The target was a Cupin type-2 domain-containing protein.

Target sequence: MEQESANFQFENGIEWEDLGGGVRRQIMGYNDDIMMVKVRFETGGVGAPHTHPHSQVTYVASGIFKFTTDGETQIVRAGDGVYMKPGVLHGCECLEAGVVIDTFTPLRKDFL

Starting nanobody, numbered sequentially along the chain: EVQLVESGGGLVQAGGSLRLSCVASGITISSDTMAWYRQPPGNERDWVATIHEEQALYADSVKGRFTVSRDNAKNTLYLQMNSLEPEDTATYYCWDTDKNIWGQGTLVTVSS

Backbone model:
């Protein structure tokens, strides 16, 4: 079945999904080809390292994060981007509470 | 039947060492992204370590003291825990992140 969101996603009208450990997520739009999500981290929150077949780009909207991808670790902050190639081990640790925007192609069907 | 079974937990004095094992049955874990988590008494489950191929990542609280590894011939994941501290007291779980299978856990108690 083809999956598709509405055209507009309004933050106040969408519940945050609690992922545990100070991490919450909102889905911000998708169809079968693409998905954008917003992830809010408390200080100390961990995006536990994992792999997936999706291409992912991440934009740091606020806060400070230590990102590790493909064996490289960097500190990123508001305005910075991170690219995760398909299948690579990646994760992050939130150093100062903030928000990242993850975009995947194809969609993360497992989030639905 | 598919399962992950942890063992090797027990009571140990601070400064001591333990090696945990996680034996997989009904699946092969050699190419999977595998993780260790721990749940301290009365607390949420915390990420400890993740291994994918030759790369391993660790929570800051255990870095330098714990080492995750695997033996593909035995289909087994290991966690070597050195310089144990009372704060390491928890039930330790292994997780096959690719297949979303958790073990039942093994209790580690570190006395002062």
């Amino acid at each position: 079945m083809e999956q598709e969101s509405a055209n507009f996603q309004f933050e106040n009208g969408i519940e945050w999904e609690d992922l545990g450990g100070g991490v919450r997520r909102q889905i911000m739009g998708y169809n079968d080809d693409i998905m954008m999500v917003k992830v809010r981290f408390e200080t100390g929150g961990v995006g536990a390292p994992h792999t997936h077949p999706h291409s992912q780009v991440t934009y740091v909207a606020s806060g400070i994060f230590k990102f590790t991808t493909d064996g490289e670790t960097q500190i990123v902050r508001a305005g910075d981007g991170v690219y995760m190639k398909p299948g690579v081990l990646h994760g992050c640790e939130c150093l100062e509470a903030g928000v990242v925007i993850d975009t995947f192609t194809p969609l993360r069907k497992d989030f639905l | 039947e598919v399962q992950l079974v942890e063992s090797g937990g027990g009571l140990v004095q601070a400064g001591g060492s333990l090696r945990l094992s996680c034996v997989a049955s009904g699946i092969t874990i050699s190419s999977d992204t595998m993780a260790w988590y721990r749940q301290p008494p009365g607390n949420e489950r915390d990420w400890v370590a993740t291994i994918h191929e030759e790369q391993a990542l660790y929570a800051d609280s255990v870095k330098g003291r714990f080492t995750v590894s695997r033996d593909n011939a035995k289909n087994t994941l290991y966690l070597q825990m050195n310089s144990l501290e009372p704060e390491d007291t928890a039930t330790y779980y292994c997780w096959d992140t690719d297949k979303n299978i958790w073990g039942q856990g093994t209790l580690v108690t570190v006395s002062s």

All structures and binding outcomes here were predicted by computer, and none was measured.

## Variant 1: H52F

The H52F mutation was predicted to impair binding, so the starting design remained the template, the best design so far. In the binder's CDR2, His52 had rested against target Thr51 and Leu89. Phenylalanine kept a flat ring while giving up the polar nitrogens, but the variant could not be placed on the target with confidence, which left the cause unclear.

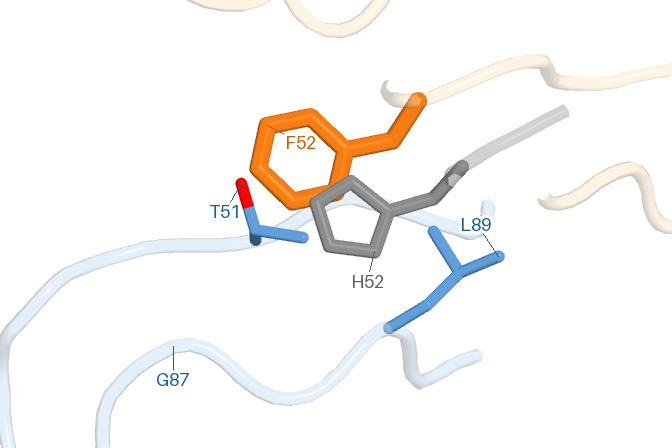
H52F is shown with the old side chain in gray, the new one in orange, and target Thr51, Gly87 and Leu89 in blue. Throughout, dashed lines are the polar contacts of just the one model drawn; a bond that most other predictions lack is treated as absent in the text.

## Variant 2: T33F

T33F, in CDR1, brought a large predicted loss. The hydroxyl of binder Thr33 had formed a hydrogen bond with target Thr51, whereas the mutant gave no reliable complex. Phenylalanine both removed that hydroxyl and added a bulky ring, perhaps more than the space beside the target loop could hold.

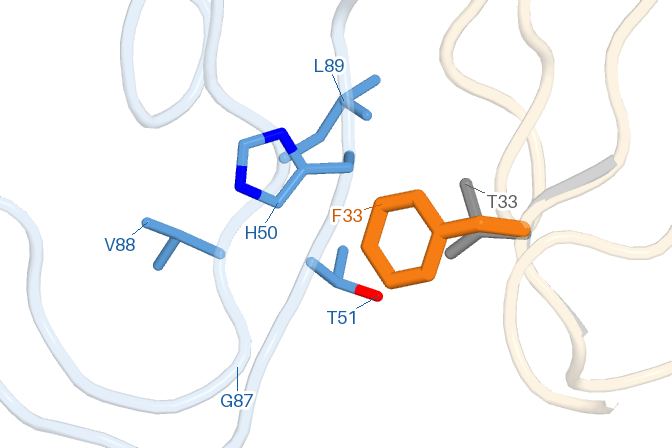
T33F is overlaid on the template's pose near target His50, Thr51 and Leu89.

## Variant 3: L57F and D98N

Predicted affinity was much lower with L57F and D98N together. Leu57 in CDR2 had nestled against target Pro49, Thr68 and Leu89, a largely nonpolar patch suited to an aliphatic side chain, while Asp98 in CDR3 only grazed target Thr51. No trustworthy binding mode emerged. The more engaged Leu57 was the likelier source of the loss, though the two mutations were not separated.

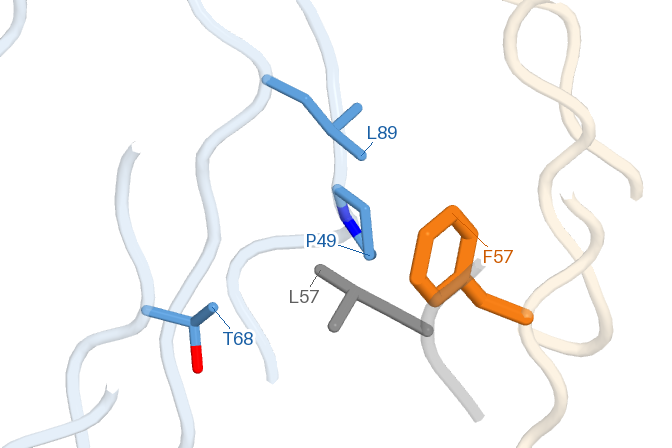
L57F appears beside target Pro49, Thr68 and Leu89.

## Variant 4: T33E

On its own, T33E was expected to hurt binding severely. The template's hydrogen bond from Thr33 to target Thr51 gave way to an uncertain arrangement. Glutamate can accept hydrogen bonds, but it is longer than threonine and its charge is costly to shield from water. Either property could have counted against it.

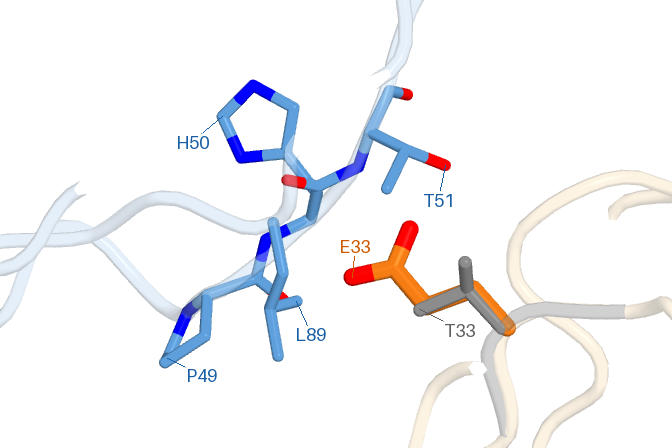
T33E is superimposed on the template's pose, with target Pro49, His50, Thr51 and Leu89.

## Variant 5: T33Y

T33Y was predicted to impair binding greatly. Tyrosine offered a hydroxyl, like the threonine that had bonded to target Thr51, but carried it at the far end of a rigid ring, and no dependable complex resulted. Together with phenylalanine and glutamate, it suggested that binder position 33 had little room for a larger residue.

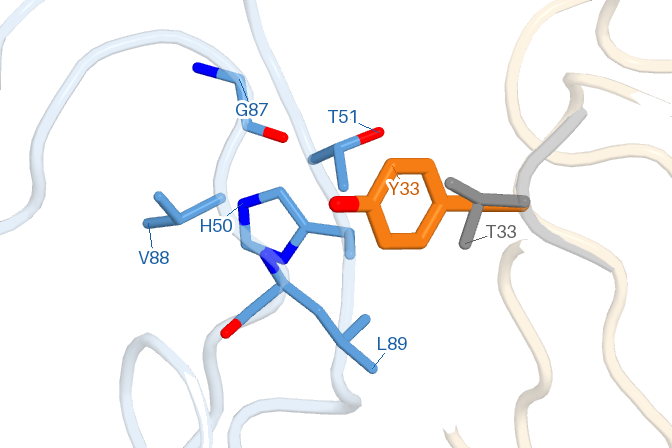
T33Y is set on the template's pose beside target His50, Thr51 and Leu89.

## Variant 6: S31D, T33V and H52Y

Combining S31D, T33V and H52Y gave a steep predicted loss. In the template, Ser31 of CDR1 had no lasting contact, Thr33 bonded to target Thr51, and His52 lay against target Thr51 and Leu89. The variant altered both neighbours of Thr51 and added a negative charge. Its placement was unresolved, and no single mutation could be blamed.

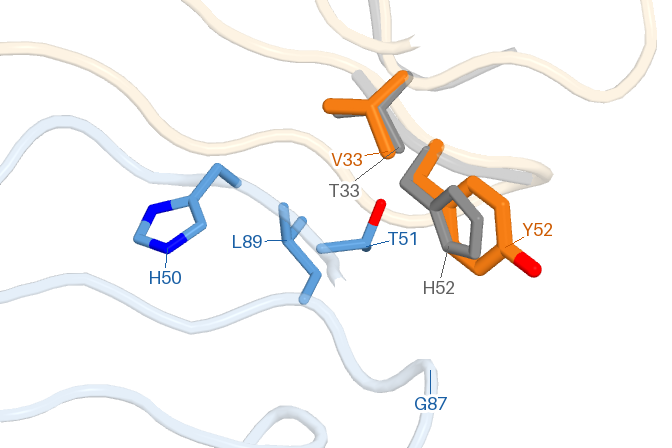
H52Y and T33V are overlaid on the template's pose near target His50, Thr51, Gly87 and Leu89.

## Variant 7: H52Q

With H52Q, predicted affinity was far lower. Glutamine preserved some of histidine's capacity for hydrogen bonding, but lacked the ring that had leaned on target Thr51 and Leu89, and the binder found no convincing position. A flat packing surface may therefore have mattered more here than polarity.

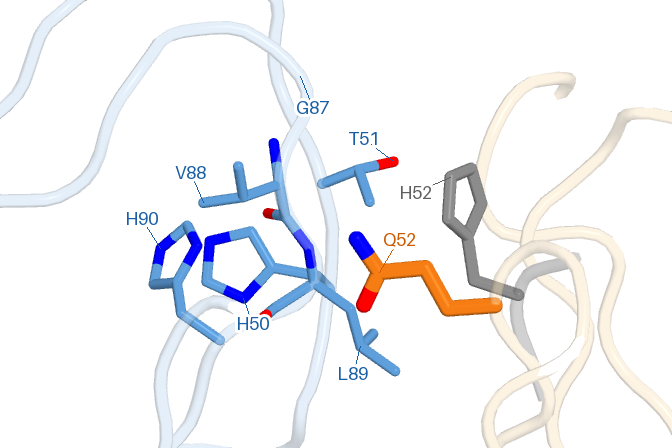
H52Q is drawn in the template's pose among target residues including Thr51, Gly87 and Leu89.

## Variant 8: T33I, T50F and L57V

The set T33I, T50F and L57V was expected to hurt badly. Binder Thr33 had bonded to target Thr51, while Thr50 and Leu57 in CDR2 both met target Pro49, with Leu57 also reaching Thr68 and Leu89. The new contacts could not be established. Two side chains grew and one shrank, which plausibly spoiled the fit even though all three replacements were hydrophobic.

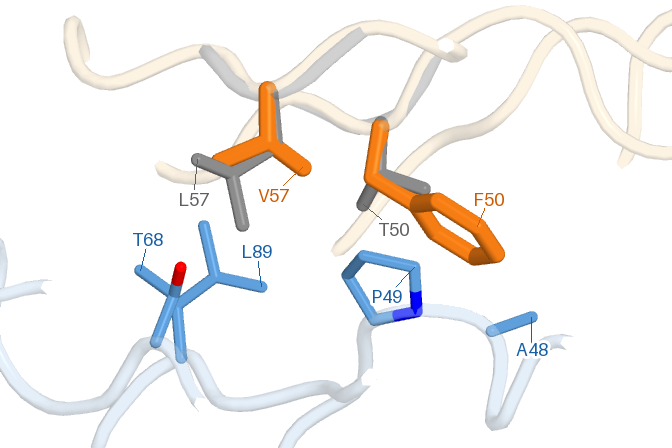
L57V and T50F are superimposed on the template's pose, with target Ala48, Pro49, Thr68 and Leu89.

## Variant 9: T97Q

T97Q, in CDR3, was predicted to improve binding, and this variant became the template. Binder Thr97 had made no persistent contact. Gln97 packed against target His50 and Thr51 and formed hydrogen bonds with both the backbone and the side chain of Thr51.

Because the mutation came alone, the gain could be assigned to it. The longer side chain apparently bridged a gap that threonine could not, delivering an amide, which can both donate and accept hydrogen bonds, to the polar groups of the target loop.

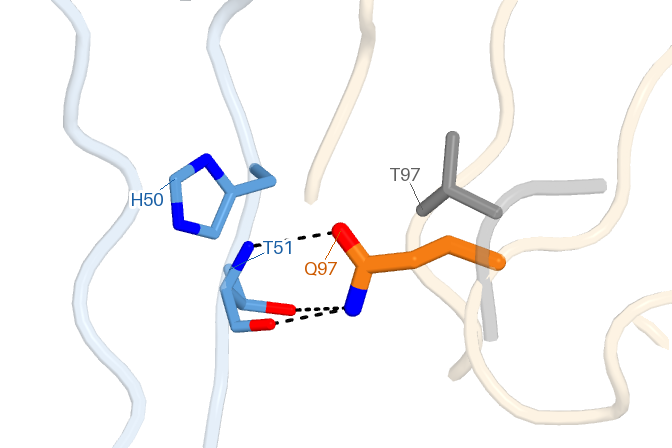
T97Q is shown next to target His50 and Thr51.

## Variant 10: T50R, Q97S and D98L

A large predicted loss followed from T50R, Q97S and D98L. In the new template, Thr50 touched target Pro49 and hydrogen-bonded to its backbone, Gln97 engaged target His50 and Thr51, and Asp98 only brushed Thr51. The variant had no credible docking arrangement. Arginine may have crowded the proline, and serine was probably too short to replace glutamine, but neither effect was isolated.

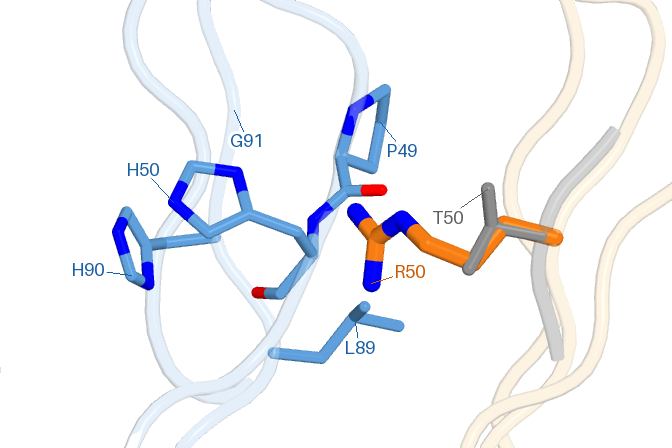
T50R is overlaid on the template's pose near target Pro49, His50 and Leu89.

## Variant 11: Q55D, L57K and Q97L

Q55D, L57K and Q97L left predicted affinity far below the template's. Gln55 in CDR2 had merely skimmed target Asp70, Gly71 and Leu89, and aspartate there risked repulsion from Asp70. Lysine brought a charge where Leu57 had covered target Pro49, Thr68 and Leu89, and Leu97 could not reproduce glutamine's hydrogen bonds to target Thr51. Without a reliable complex, each remained only a possible cause.

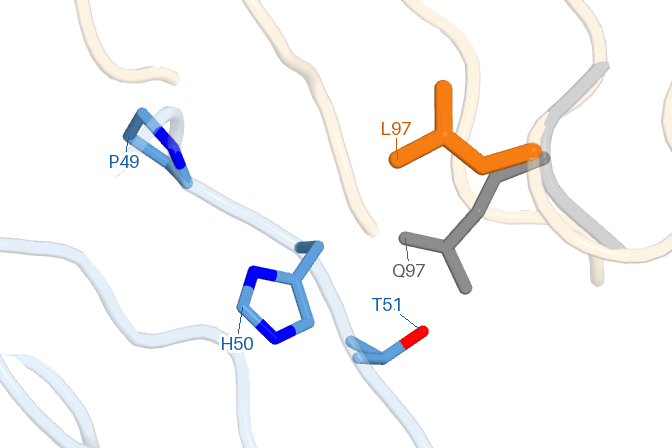
Q97L is set on the template's pose beside target Pro49, His50 and Thr51.

## Variant 12: H52Q

H52Q, now made in the template carrying Gln97, was again predicted to impair binding heavily. Binder His52 had still rested on target Thr51 and Leu89, and with glutamine the binding mode once more became uncertain. The added bonds from CDR3 seemed unable to compensate for the missing ring.

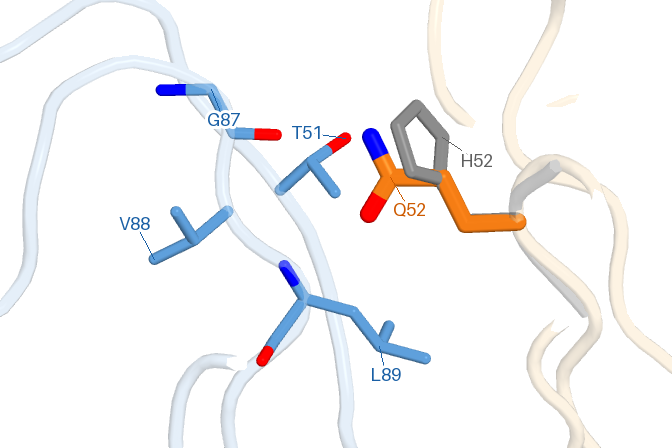
H52Q is drawn in the template's pose with target Thr51, Gly87, Val88 and Leu89.

## Variant 13: T33S and L57P

Pairing T33S with L57P produced a major predicted loss. Serine retained a hydroxyl like the one bonded to target Thr51 but dropped threonine's methyl group. Proline lacked leucine's reach toward target Pro49, Thr68 and Leu89, and could also have distorted the CDR2 backbone. The complex was too poorly defined to distinguish these explanations.

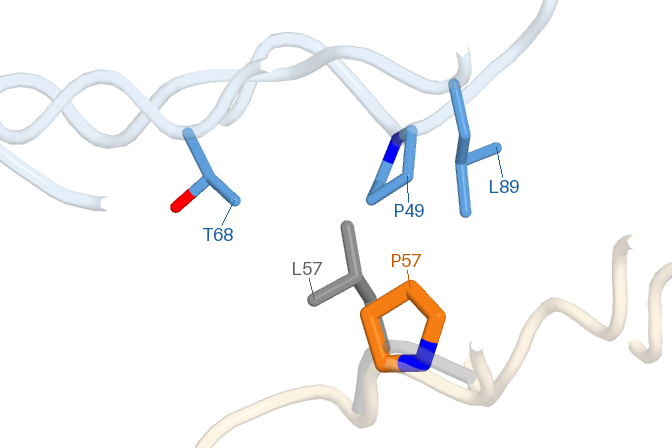
L57P appears with target Pro49, Thr68 and Leu89.

## Variant 14: T33V, Q55L and L57I

Together, T33V, Q55L and L57I were expected to hurt binding greatly. Valine removed the hydroxyl bonded to target Thr51, and Leu55 replaced a polar residue at the fringe near target Asp70 and Gly71. Isoleucine branches closer to the backbone than leucine, so it may have fitted target Pro49, Thr68 and Leu89 less well. No clear placement emerged, and the individual effects stayed unknown.

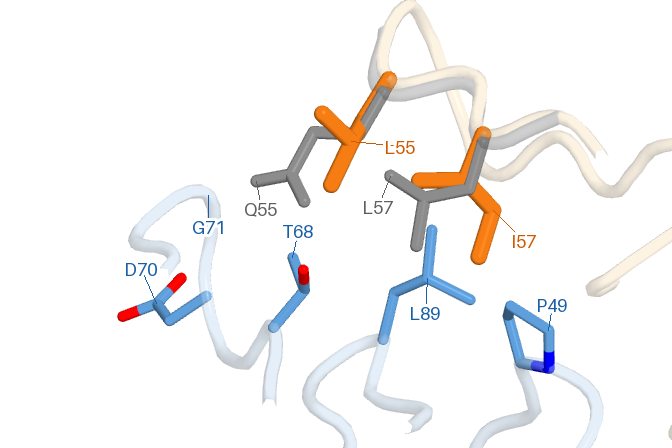
L57I and Q55L are overlaid on the template's pose near target Pro49, Thr68, Asp70, Gly71 and Leu89.

## Variant 15: T50M, H52V and Q97H

Predicted affinity fell sharply with T50M, H52V and Q97H. All three replaced engaged binder residues: Thr50 had bonded to the backbone of target Pro49, His52 had covered target Thr51 and Leu89, and Gln97 had bonded to Thr51. Methionine lacked the hydroxyl, valine lacked the ring, and histidine presented its polar atoms differently from an amide. Any of these might explain why the variant could not be positioned reliably.

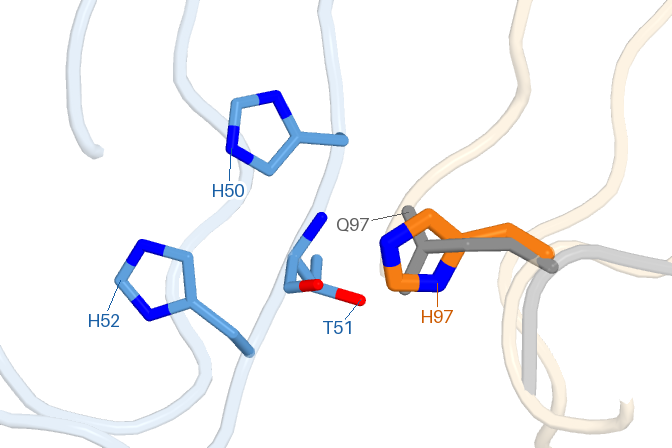
Q97H is superimposed on the template's pose beside the target's own His50, Thr51 and His52.

## Variant 16: L57H

The single mutation L57H caused a large predicted loss. Leucine's contacts with target Pro49, Thr68 and Leu89 were exchanged for an ill-defined complex. This result isolated binder position 57, and suggested that a flat, polar ring was a poor match for a patch that accommodated a branched hydrocarbon.

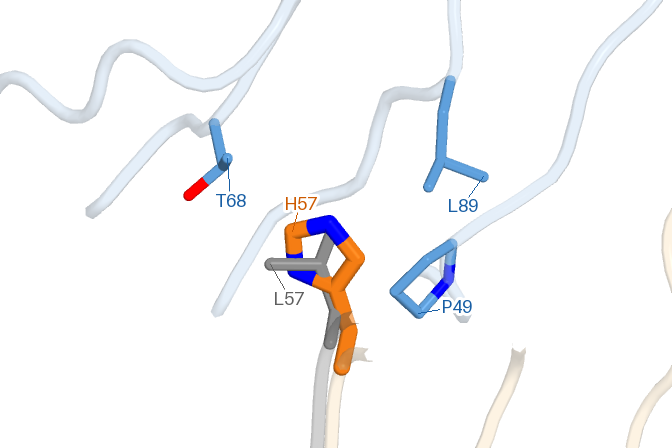
L57H is shown against target Pro49, Thr68 and Leu89.

## Variant 17: T33V, A59H and K99G

T33V, A59H and K99G gave a predicted gain, and all three joined Gln97 in the template. Val33 packed against target Thr51 where threonine had made a hydrogen bond. His59 in CDR2 lightly touched target Val46 and Glu93, whereas alanine had made no stable contact. Position 99 in CDR3 had no consistent partner before or after.

Elsewhere, binder Thr50 lost its bond to the backbone of target Pro49, and Gln97 lost its packing against Thr51, so the contacts did not readily explain the gain. Valine is close to threonine in shape, which suggested that size mattered more than the hydroxyl at position 33. Still, T33V had also appeared in two losing combinations and could not be credited alone.

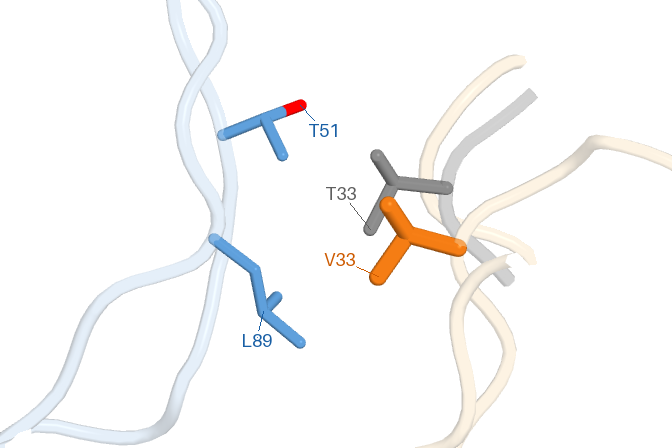
T33V appears beside target Thr51 and Leu89.

## Variant 18: H52F and E53K

With H52F and E53K, predicted affinity was higher, and both were carried into the template. Binder His52 had by now been resting only on target Leu89. Phe52 reached both Thr51 and Leu89, and binder Val33 also gained contact with Leu89. Neither glutamate nor lysine at CDR2 position 53 engaged the target steadily.

A snugger nonpolar cluster around target Leu89 was a plausible explanation, yet H52F alone had been a predicted loss in the starting design. The difference could have come from the intervening mutations, such as the nearby Val33, or from the charge reversal at position 53.

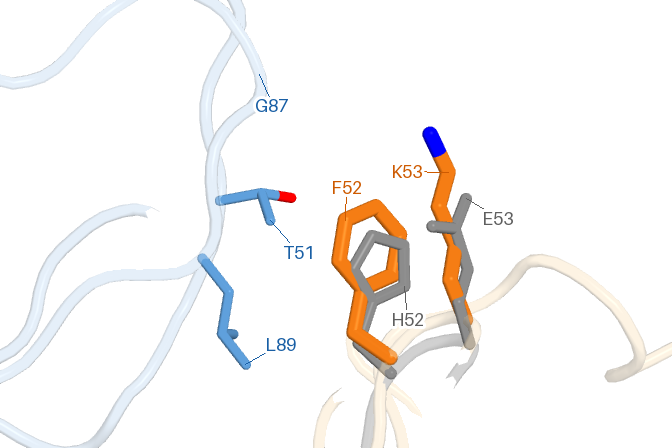
H52F and E53K are shown with target Thr51, Gly87 and Leu89.

## Variant 19: V33N and L57I

V33N with L57I was predicted to impair binding severely, and the template was retained. Binder Val33 had lain against target Thr51 and Leu89, and Leu57 against target Pro49, Thr68 and Leu89. The variant yielded no dependable structure of the complex. A polar amide and a shifted branch point may each have disturbed the packing around Leu89, though their effects were not separable.

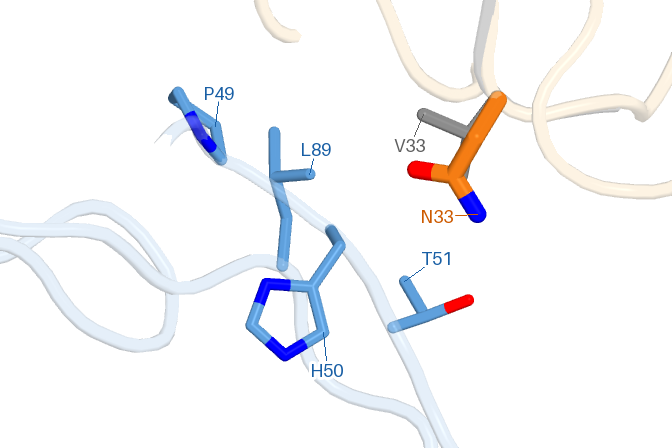
V33N is overlaid on the template's pose near target Pro49, His50, Thr51 and Leu89.

## The final design

The best design was variant 18, which carried T33V, H52F, E53K, A59H, T97Q and K99G. Its predicted affinity was far higher than that of the starting nanobody, and its interface was modelled with moderate confidence.

Final sequence: EVQLVESGGGLVQAGGSLRLSCVASGITISSDVMAWYRQPPGNERDWVATIFKEQALYHDSVKGRFTVSRDNAKNTLYLQMNSLEPEDTATYYCWDQDGNIWGQGTLVTVSS

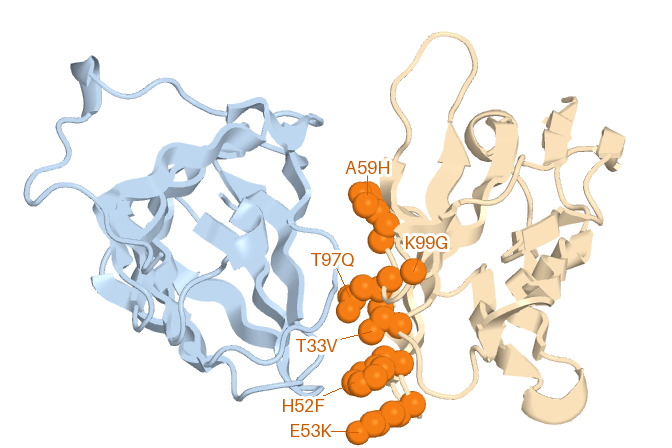
The whole final complex is shown with the target in pale blue, the binder in pale orange, and side chains that differ from the start as orange spheres.

## What the predictions favored

The predictions favored close, mostly nonpolar packing around target Pro49, Thr51 and Leu89. On the binder, this meant a small branched residue at position 33, threonine at 50, a ring at 52 and leucine at 57. Phenylalanine served at 52 in the company of Val33, Lys53 and the other retained mutations. Beside this cluster, glutamine at 97 supplied hydrogen bonds to target Thr51, the only predicted gain traced to a single mutation.

Unchanged residues completed the modelled interface. In the binder's framework, Trp47 covered target Val46, Ala48 and Pro49, Glu44 bonded to the backbone of target Gly21, and Asp60 formed a salt bridge with target Lys66 despite lying near the like-charged Glu93. None of those three was varied. In CDR2, Gln55 bonded to the backbone of target Gly71 and touched Leu89.

The predictions argued most directly against aromatic residues or glutamate at binder position 33, glutamine at 52 and histidine at 57. Every other replacement of Leu57, and every replacement of Thr50 or Gln97, also came with a large predicted loss, although always in combination. Overall, they favored preserving the shapes that already fitted and extending a polar side chain to the target loop from a position that had not reached it.